# An antibody Fv against a DUF4406 protein: interface review

The starting design was an antibody Fv modelled against a DUF4406 domain-containing protein from Bacteroidota, where it lay across a helix and several neighbouring loops. All structures and binding effects described here were computed, and none was measured.

Target sequence: MKIYISGQITGLKEKEAKIYFDRAEKMLLEKGYNPVNPMRINPPIKNKSWKDYMIDDLRLLFDCEAIYLIDNWQMSKGARIEYYIAKELGMSIIETIE

Starting design: VH: QVQLVQSGAEVKKPGASVKVSCKASGYNFNDFSIHWVRQAPGQGLEWMGWIIPAYGETNYAQKVQGRVTMTADTSTSTAYMDLRSLRSDDTAVYYCARPQEEIGLAVWGQGTTVTVSS VL: DIVMTQTPLSLSVTPGQPASISCKSSQSLLDNYGFIRLYWYLQKPGQPPQLLIYEVSNRLSGVPDRFSGSGSGTDFTLKISRVEAEDVGIYYCMQGVDEAMTFGQGTKVEIK

Modelled complex:
């Protein structure tokens, strides 16, 4: 199962956000899932706009079967956009891993 | 209501250590970093570092690197800042603060006055 | 570290008149995601700082619309269209683009 990791990036320092996403990726791998970590796959590039990052990340989201919501997701505009798109596409919404 | 409540004022001699506490309530303590910012009398604000309570990860300002330790106790939702080898220029009000959404440091503790004097 | 320079360091304003505070950074505050990480805080006497403006121009919920932020590159401005007694305090700009956050020296605003 290919799972897109969604959470707060732009309201946090890049180093802090990376820790949250990398920890989520590690946890999903340990449970036998196939995580998609947008911070690792679409890393920061100088002079690339937030809208361009969102477009690239949405391309990743469309290739996934589920979305995993990091606990801080409701505090992020980008994550809320991803959530509503995933919901409209009928993707599985995952907030906790069993 | 989201709230950060800090420990009381401290008076210390040069060379001593101080440990300031910051108790969080009204949210899941593990969801956000805690930042520490200090303010010397009559001066501006100086960022000291942050801790991610969920993982114990820290990042310290260069000026205090080697003298500061930030910790968190997730069972009591309390962050700590331990500053060692105190000097008179460490006299300041010490604040804990938390980020929020796409906003900088939006939630602040009330401050803890630390006075270092001979 | 990125140096944040505020001018003026002190303002004395007649109630109802405008005020303007400049903040200059030693380098660009544009982050790797295209956001300009410039923030404005007000510290009222005896209180911790409170966030007013995030990412140059966005007012935090509950901040009066007489406060406005603008700027780009390294030059930023906070304006108060009509200063009121409750606006007294020290205003700080802060950059959040670096790992080490840094603040300006502060601008004391008082009523004459």
């Amino acid at each position: 199962m290919k799972i897109y990791i969604s959470g707060q990036i732009t309201g946090l320092k890049e180093k802090e956000a990376k820790i949250y996403f990398d920890r989520a990726e590690k946890m999903l791998l340990e449970k036998g899932y196939n995580p998609v970590n947008p911070m690792r796959i679409n890393p920061p590039i100088k002079n690339k706009s937030w809208k361009d990052y969102m477009i690239d990340d949405l391309r990743l989201l469309f290739d996934c079967e589920a979305i995993y919501l990091i606990d801080n997701w409701q505090m992020s505009k980008g994550a809320r956009i991803e959530y509503y798109i995933a919901k409209e596409l009928g993707m599985s919404i995952i907030e906790t891993i069993e | 209501q989201v709230q950060l409540v800090q420990s009381g004022a401290e008076v210390k001699k040069p060379g001593a250590s101080v440990k300031v506490s910051c108790k969080a309530s009204g949210y899941n303590f593990n969801d956000f970093s805690i930042h520490w910012v200090r303010q010397a009398p009559g001066q501006g604000l100086e960022w000291m570092g942050w801790i991610i309570p969920a993982y114990g990860e820290t990042n310290y300002a260069q000026k205090v690197q080697g003298r500061v330790t930030m910790t968190a106790d997730t069972s009591t939702s309390t962050a700590y800042m331990d500053l060692r080898s105190l000097r008179s220029d460490d006299t300041a009000v010490y604040y804990c603060a938390r980020p929020q959404e796409e906003i900088g440091l939006a939630v602040w503790g009330q401050g803890t006055t630390v006075t270092v004097s001979s | 570290d990125i140096v944040m320079t505020q001018t003026p360091l002190s303002l004395s304003v007649t109630p109802g008149q405008p005020a303007s505070i400049s903040c200059k950074s030693s380098q660009s505050l544009l982050d790797n995601y295209g956001f300009i990480r410039l923030y404005w805080y007000l510290q009222k006497p005896g209180q911790p700082p409170q966030l007013l403006i995030y990412e140059v121009s966005n007012r935090l919920s509950g901040v009066p619309d007489r406060f406005s932020g603008s700027g780009s590159g390294t030059d930023f401005t906070l304006k108060i269209s009509r200063v009121e007694a409750e606006d007294v305090g020290i205003y700080y700009c802060m950059q959040g683009v670096d790992e080490a956050m840094t603040f300006g020296q502060g601008t004391k605003v008082e009523i004459k």

Residues are numbered sequentially along each chain, without an antibody numbering scheme. Heavy-chain CDR-H1 and CDR-H2 covered the target helix bearing E16, I19, Y20 and R23, and CDR-H1 also reached target D71 and M75. CDR-H3 met the target's Q8 to G11 loop, along with M75 and K77. Light-chain CDR-L1 rested on a largely hydrophobic patch that included target I9, P44, W50 and Y53, while CDR-L3 faced target K13 and K15.

Each candidate added one mutation to the reference, meaning the highest-ranked design at that point, and was compared with it. The starting design was the first reference.

## 1. Heavy-chain S33D

Heavy-chain S33, in CDR-H1, hydrogen-bonded to target E16 through both its backbone and its hydroxyl. With aspartate there, the candidate ranked lower. Its pose was too uncertain to read contacts from, but the likely problem was that a hydrogen-bond donor had become a negative charge beside a glutamate.

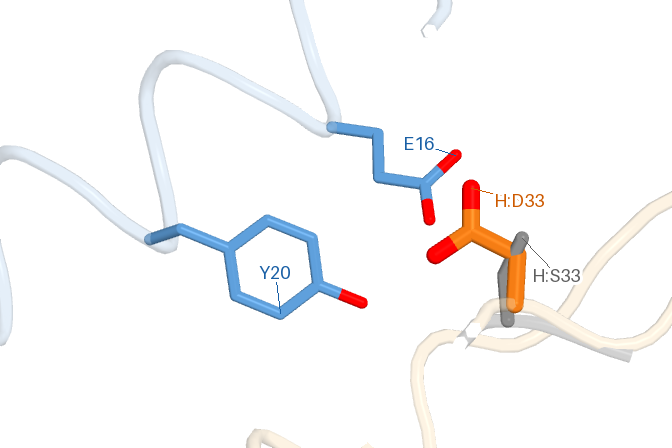
Heavy-chain S33D laid onto the reference pose near target E16 and Y20, with the old side chain gray, the new one orange and target residues blue. Only one of the repeated predictions is pictured each time, with dashes for its possible hydrogen bonds; the text goes by what most predictions agree on, which may be fewer bonds.

## 2. Heavy-chain E101K

In CDR-H3, heavy-chain E101 lay against target M75 and made a backbone hydrogen bond to target Q8. The lysine candidate was predicted to bind more weakly and could not be placed reliably on the target. Reversing the charge may have been unfavorable so near target K77 and R80.

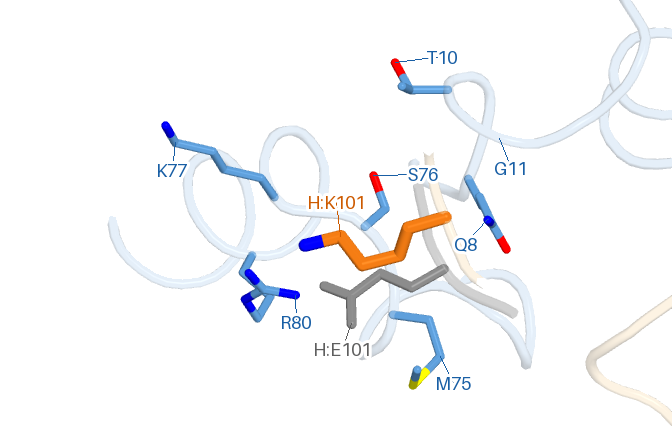
Heavy-chain E101K among target residues including Q8, M75, K77 and R80.

## 3. Heavy-chain I52H

Heavy-chain I52, in CDR-H2, sat against E16, I19 and Y20 on the target helix. Histidine lowered the ranking. No dependable pose emerged, though a flat, polar ring would plausibly fit this spot less well than a compact hydrocarbon side chain.

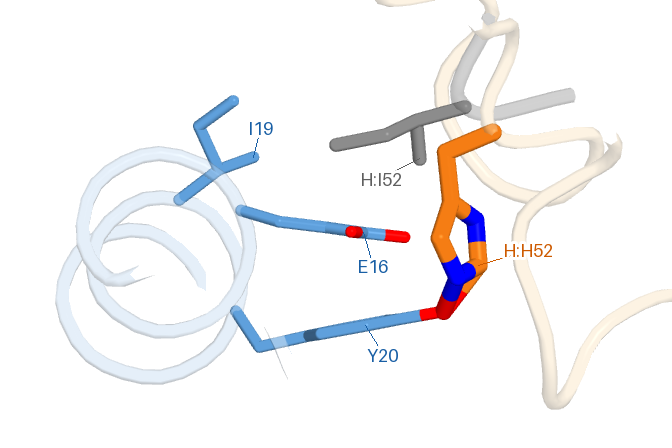
Heavy-chain I52H beside target E16, I19 and Y20.

## 4. Heavy-chain I52L

Leucine offered the same size and hydrophobic character as heavy-chain I52 against target E16, I19 and Y20. Predicted binding was weaker, and the binding geometry was again uncertain. Taken with the histidine result, this suggested that shape mattered here: isoleucine branches one carbon closer to the backbone than either replacement.

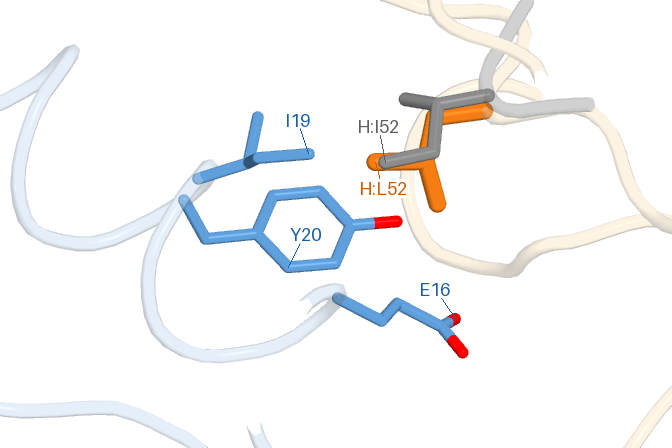
Heavy-chain I52L beside target E16, I19 and Y20.

## 5. Light-chain Y33I

Light-chain Y33, in CDR-L1, nestled against target I9, P44 and Y53 and shared a backbone-to-backbone hydrogen bond with target W50. The isoleucine candidate ranked below the starting design, which remained the reference. It gave no trustworthy pose, but a shorter, branched side chain probably could not span the patch as the aromatic ring had.

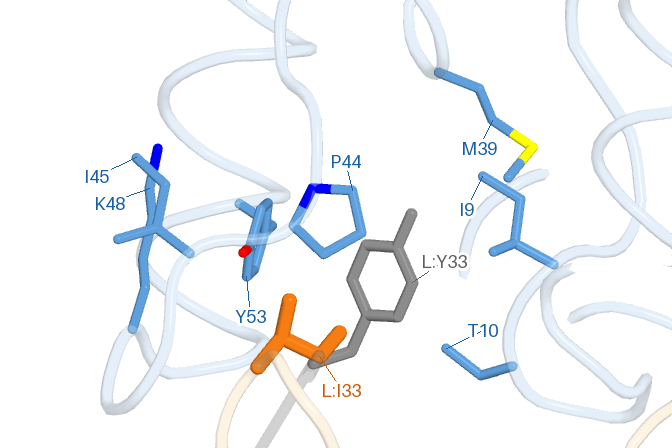
Light-chain Y33I laid onto the reference pose, with target residues including I9, P44 and Y53.

## 6. Light-chain M101D

Light-chain M101, in CDR-L3, rested against target K13. With aspartate in its place, the candidate was predicted to bind more tightly and became the reference. The new carboxylate formed a salt bridge with that lysine, while heavy-chain E102 lost a hydrogen bond to target T10. Giving the lysine a charged partner, which methionine could not be, apparently outweighed that loss.

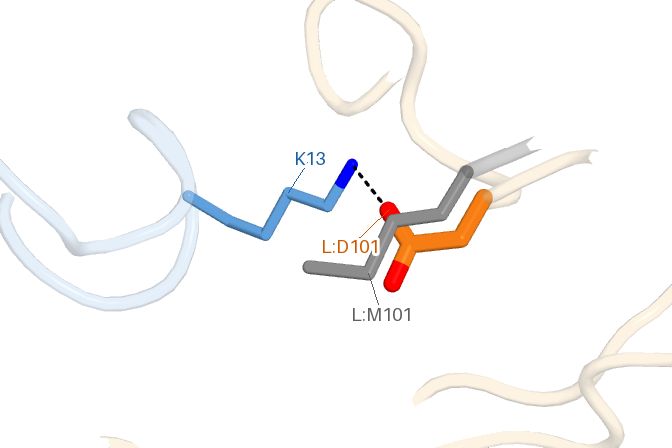
Light-chain M101D next to target K13.

## 7. Heavy-chain E101I

On the reference carrying light-chain M101D, isoleucine replaced heavy-chain E101, which touched target M75 and hydrogen-bonded through its backbone to target Q8. This candidate ranked lower. Isoleucine contacted both target residues, but the hydrogen bond was gone and heavy-chain F32 no longer touched target M75. Since lysine had also fared worse, glutamate may have supplied both a suitable charge and a favorable loop position.

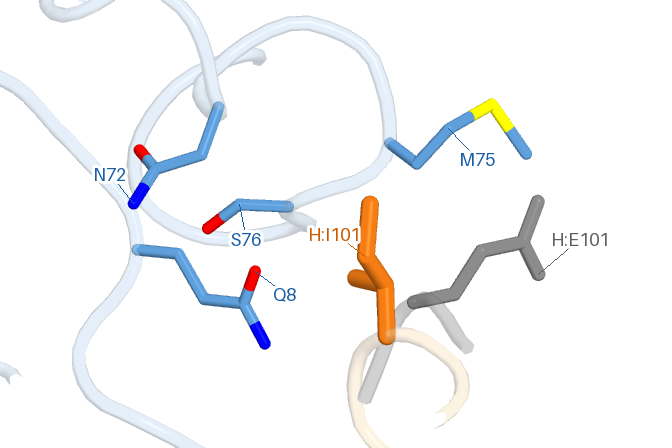
Heavy-chain E101I with target Q8, N72, M75 and S76.

## 8. Light-chain E99D

Light-chain E99, in CDR-L3, lay along target K15. Shortening it to aspartate weakened predicted binding. The aspartate nevertheless formed a salt bridge with that lysine, so the contacts did not explain the result. A new charge pair in a model was no guarantee of a higher rank.

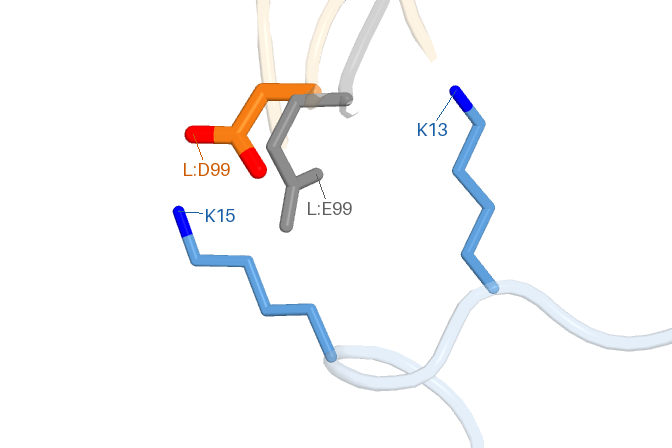
Light-chain E99D near target K13 and K15.

## 9. Light-chain E99W

Tryptophan put a large, neutral ring where light-chain E99 had met target K15. The candidate ranked far lower. The ring still touched that lysine, but heavy-chain W50 lost its own contact with it. Elsewhere, heavy-chain D31 gained contact with target N72, and light-chain Y33 with target M39. The bulk may have shifted the interface, and the two mutations at this position together suggested that both glutamate's length and its charge were useful.

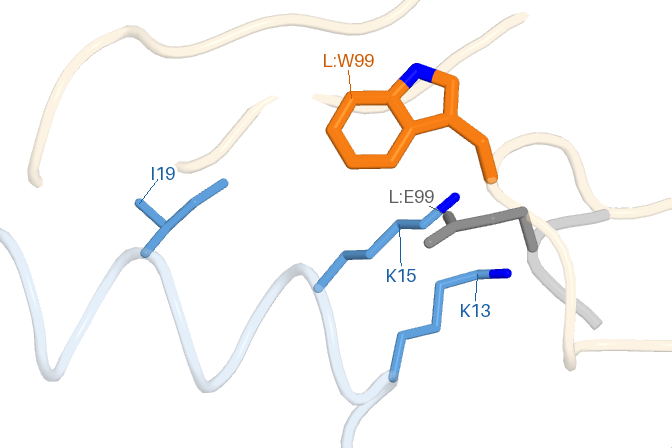
Light-chain E99W near target K13, K15 and I19.

## 10. Heavy-chain E102D

Heavy-chain E102, in CDR-H3, touched target T10 and S76 and hydrogen-bonded to S76 and the backbone of target K77. The aspartate candidate was predicted to bind more weakly. It kept the target T10 contact and the K77 bond but lost both interactions with S76. Being one methylene shorter, it probably could not reach all three partners at once.

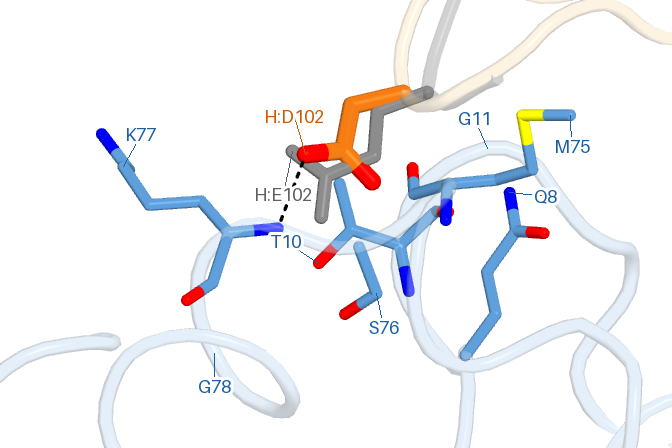
Heavy-chain E102D among target residues including T10, S76 and K77.

## 11. Heavy-chain Y55Q

The ring of heavy-chain Y55, in CDR-H2, covered target I19, Y20 and R23. Changing it to glutamine lowered the ranking. Only the contact with target I19 survived, and nearby heavy-chain E57 lost its salt bridge to target R23. The ring likely provided a broad packing surface and may also have held the arginine in place for that bridge.

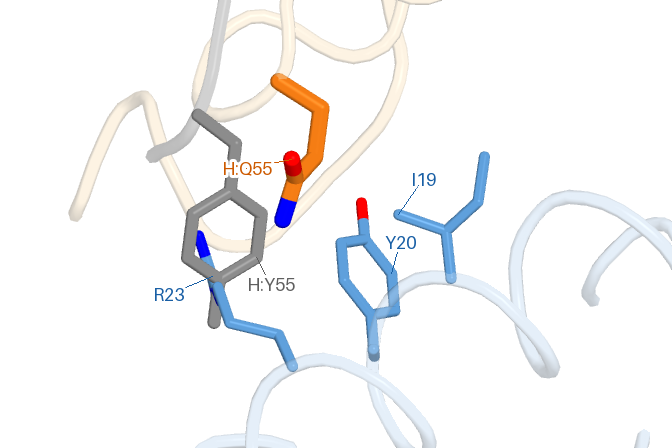
Heavy-chain Y55Q with target I19, Y20 and R23.

## 12. Heavy-chain W50Y

Heavy-chain W50, in CDR-H2, contacted target K15, E16 and I19. The tyrosine candidate ranked about level with the reference, so tryptophan stayed. Tyrosine touched target K13 instead, and heavy-chain F32 picked up a contact with target L12. These gains may have roughly offset what the smaller ring gave up.

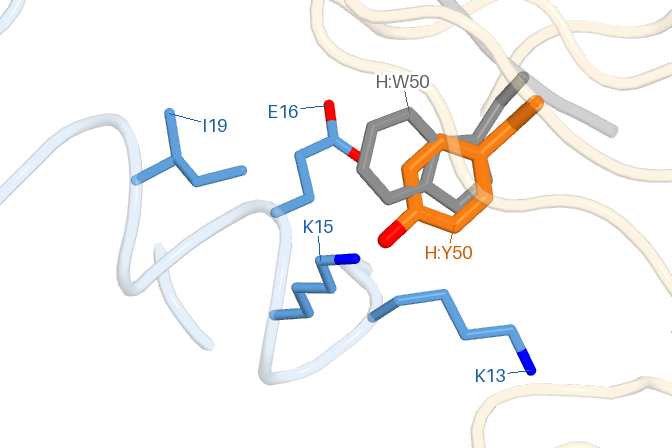
Heavy-chain W50Y with target K13, K15, E16 and I19.

## 13. Heavy-chain Y55F

Phenylalanine removed only the hydroxyl from heavy-chain Y55, which lay over target I19, Y20 and R23. Predicted binding was essentially unchanged, and the mutation was not carried forward. All three contacts persisted. Set beside the glutamine result, this pointed to the aromatic ring as the useful part of the tyrosine.

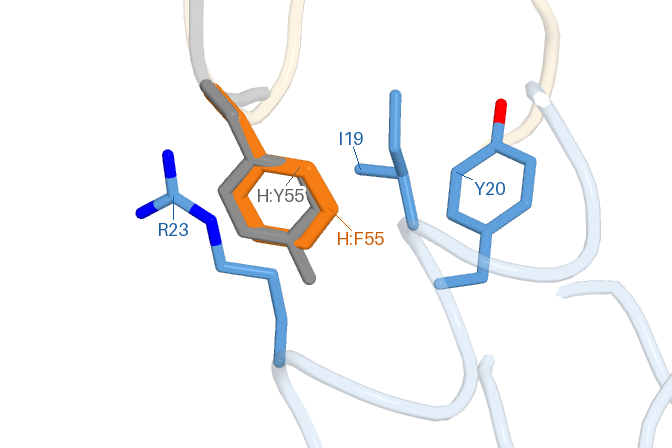
Heavy-chain Y55F with target I19, Y20 and R23.

## 14. Heavy-chain H35Y

Heavy-chain H35, in CDR-H1, only grazed target E16. Tyrosine left the ranking about where it was, and the reference kept histidine. The longer side chain hydrogen-bonded to target E16, but heavy-chain S33 lost its backbone bond to the same residue, and heavy-chain W50 lost contact with target K15. The new bond seemed to come at the expense of existing interactions.

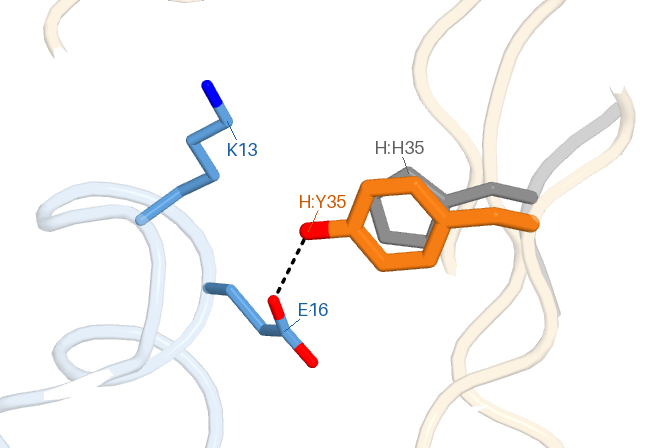
Heavy-chain H35Y near target K13 and E16.

## 15. Heavy-chain D31A

Heavy-chain D31, in CDR-H1, sat against target D71, bringing two negative charges close together. The alanine candidate ranked higher and became the reference, with light-chain M101D retained. Alanine touched target D71 and N72. Heavy-chain F32 also gained contact with target N72, and heavy-chain S33 added a backbone hydrogen bond to target Y20. Relieving the charge repulsion probably let the loop settle more closely onto the target.

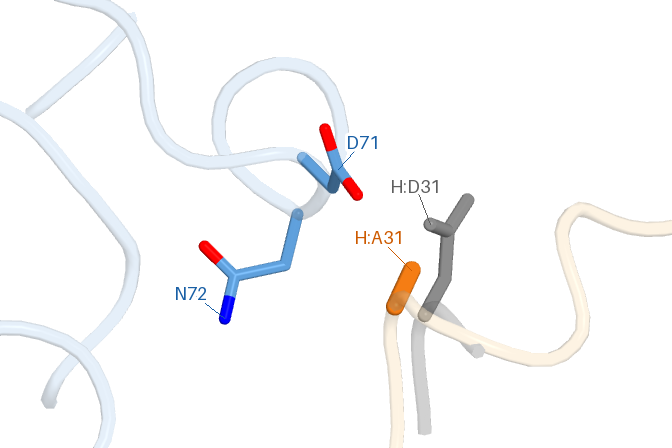
Heavy-chain D31A beside target D71 and N72.

## 16. Light-chain D101G

Light-chain D101 formed the salt bridge to target K13. With glycine there, the candidate was predicted to bind far more weakly, and aspartate was kept. Glycine scarcely reached the lysine. Light-chain G96 lost its backbone hydrogen bond to target K13, although light-chain E99 gained one, and light-chain Y33 lost its backbone bond to target W50. Aspartate had now outranked both methionine and glycine, which supported a role for its charge. Glycine's flexibility may have added to the cost.

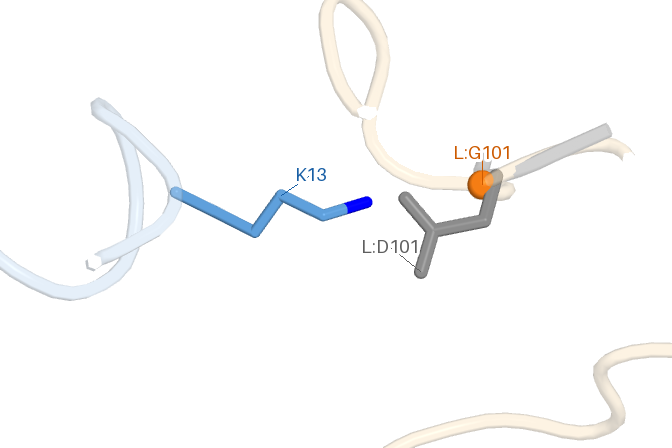
Light-chain D101G next to target K13.

## 17. Heavy-chain F32Q

Heavy-chain F32, in CDR-H1, leaned on target N72 and M75. Glutamine raised the ranking, and this candidate became the reference. The new side chain made only glancing contacts with target Q8, L12, E16, Y20, N72 and M75. Light-chain E99 gained a hydrogen bond to the backbone of target K15, while heavy-chain S33 lost its bond to target Y20 and heavy-chain E102 lost packing against target K77. A flexible, polar side chain may have suited these partly polar surroundings, but the contacts gave no clear explanation.

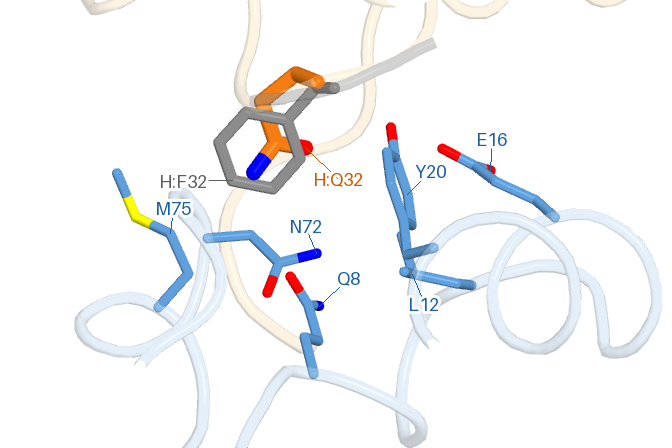
Heavy-chain F32Q among target Q8, L12, E16, Y20, N72 and M75.

## The resulting design

The highest-ranked design combined heavy-chain D31A/F32Q with light-chain M101D. It ranked far above the starting design, and its interface was predicted with confidence.

Final sequence: VH: QVQLVQSGAEVKKPGASVKVSCKASGYNFNAQSIHWVRQAPGQGLEWMGWIIPAYGETNYAQKVQGRVTMTADTSTSTAYMDLRSLRSDDTAVYYCARPQEEIGLAVWGQGTTVTVSS VL: DIVMTQTPLSLSVTPGQPASISCKSSQSLLDNYGFIRLYWYLQKPGQPPQLLIYEVSNRLSGVPDRFSGSGSGTDFTLKISRVEAEDVGIYYCMQGVDEADTFGQGTKVEIK

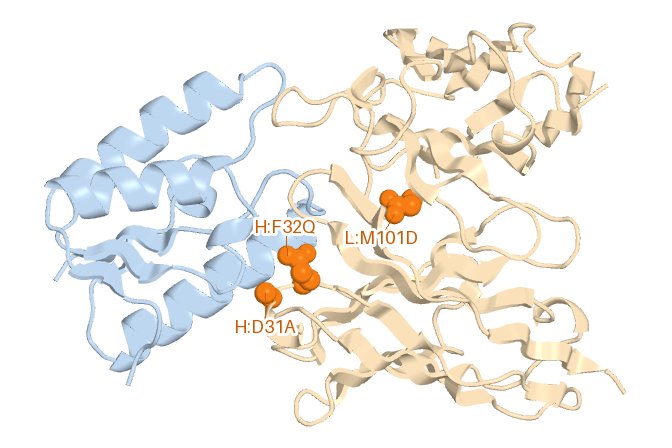
The whole final complex, with the target pale blue, the binder pale orange and the side chains that differ from the start as orange spheres.

## What this target wants from a binder

The predictions favored charges matched to each part of the target. Aspartate at light-chain 101 paired with target K13, which also hydrogen-bonded to the backbones of light-chain G96 and D98. Beside acidic target D71, a small neutral residue at heavy-chain 31 was preferred to aspartate. Glutamate ranked best among the residues tried at light-chain 99, facing target K15, and at heavy-chain 101 and 102, near target Q8, T10 and M75 to K77.

Along the target helix, the models favored serine at heavy-chain 33 as a donor to target E16, isoleucine at heavy-chain 52, and an aromatic ring at heavy-chain 55, next to the salt bridge between heavy-chain E57 and target R23. Tyrosine at light-chain 33 suited the patch formed by target I9, P44 and Y53. Glutamine was preferred to phenylalanine at heavy-chain 32 for reasons that remained unclear, while heavy-chain H35Y, W50Y and Y55F were each tolerated without gain.

The predictions argued against placing an acid beside target E16 or D71, shortening the glutamates at light-chain 99 or heavy-chain 102, and giving up the rings at heavy-chain 55 or light-chain 33. Even leucine was no substitute for heavy-chain I52. The largest predicted losses came in CDR-L3, opposite the two target lysines, from tryptophan at light-chain 99 and glycine at light-chain 101.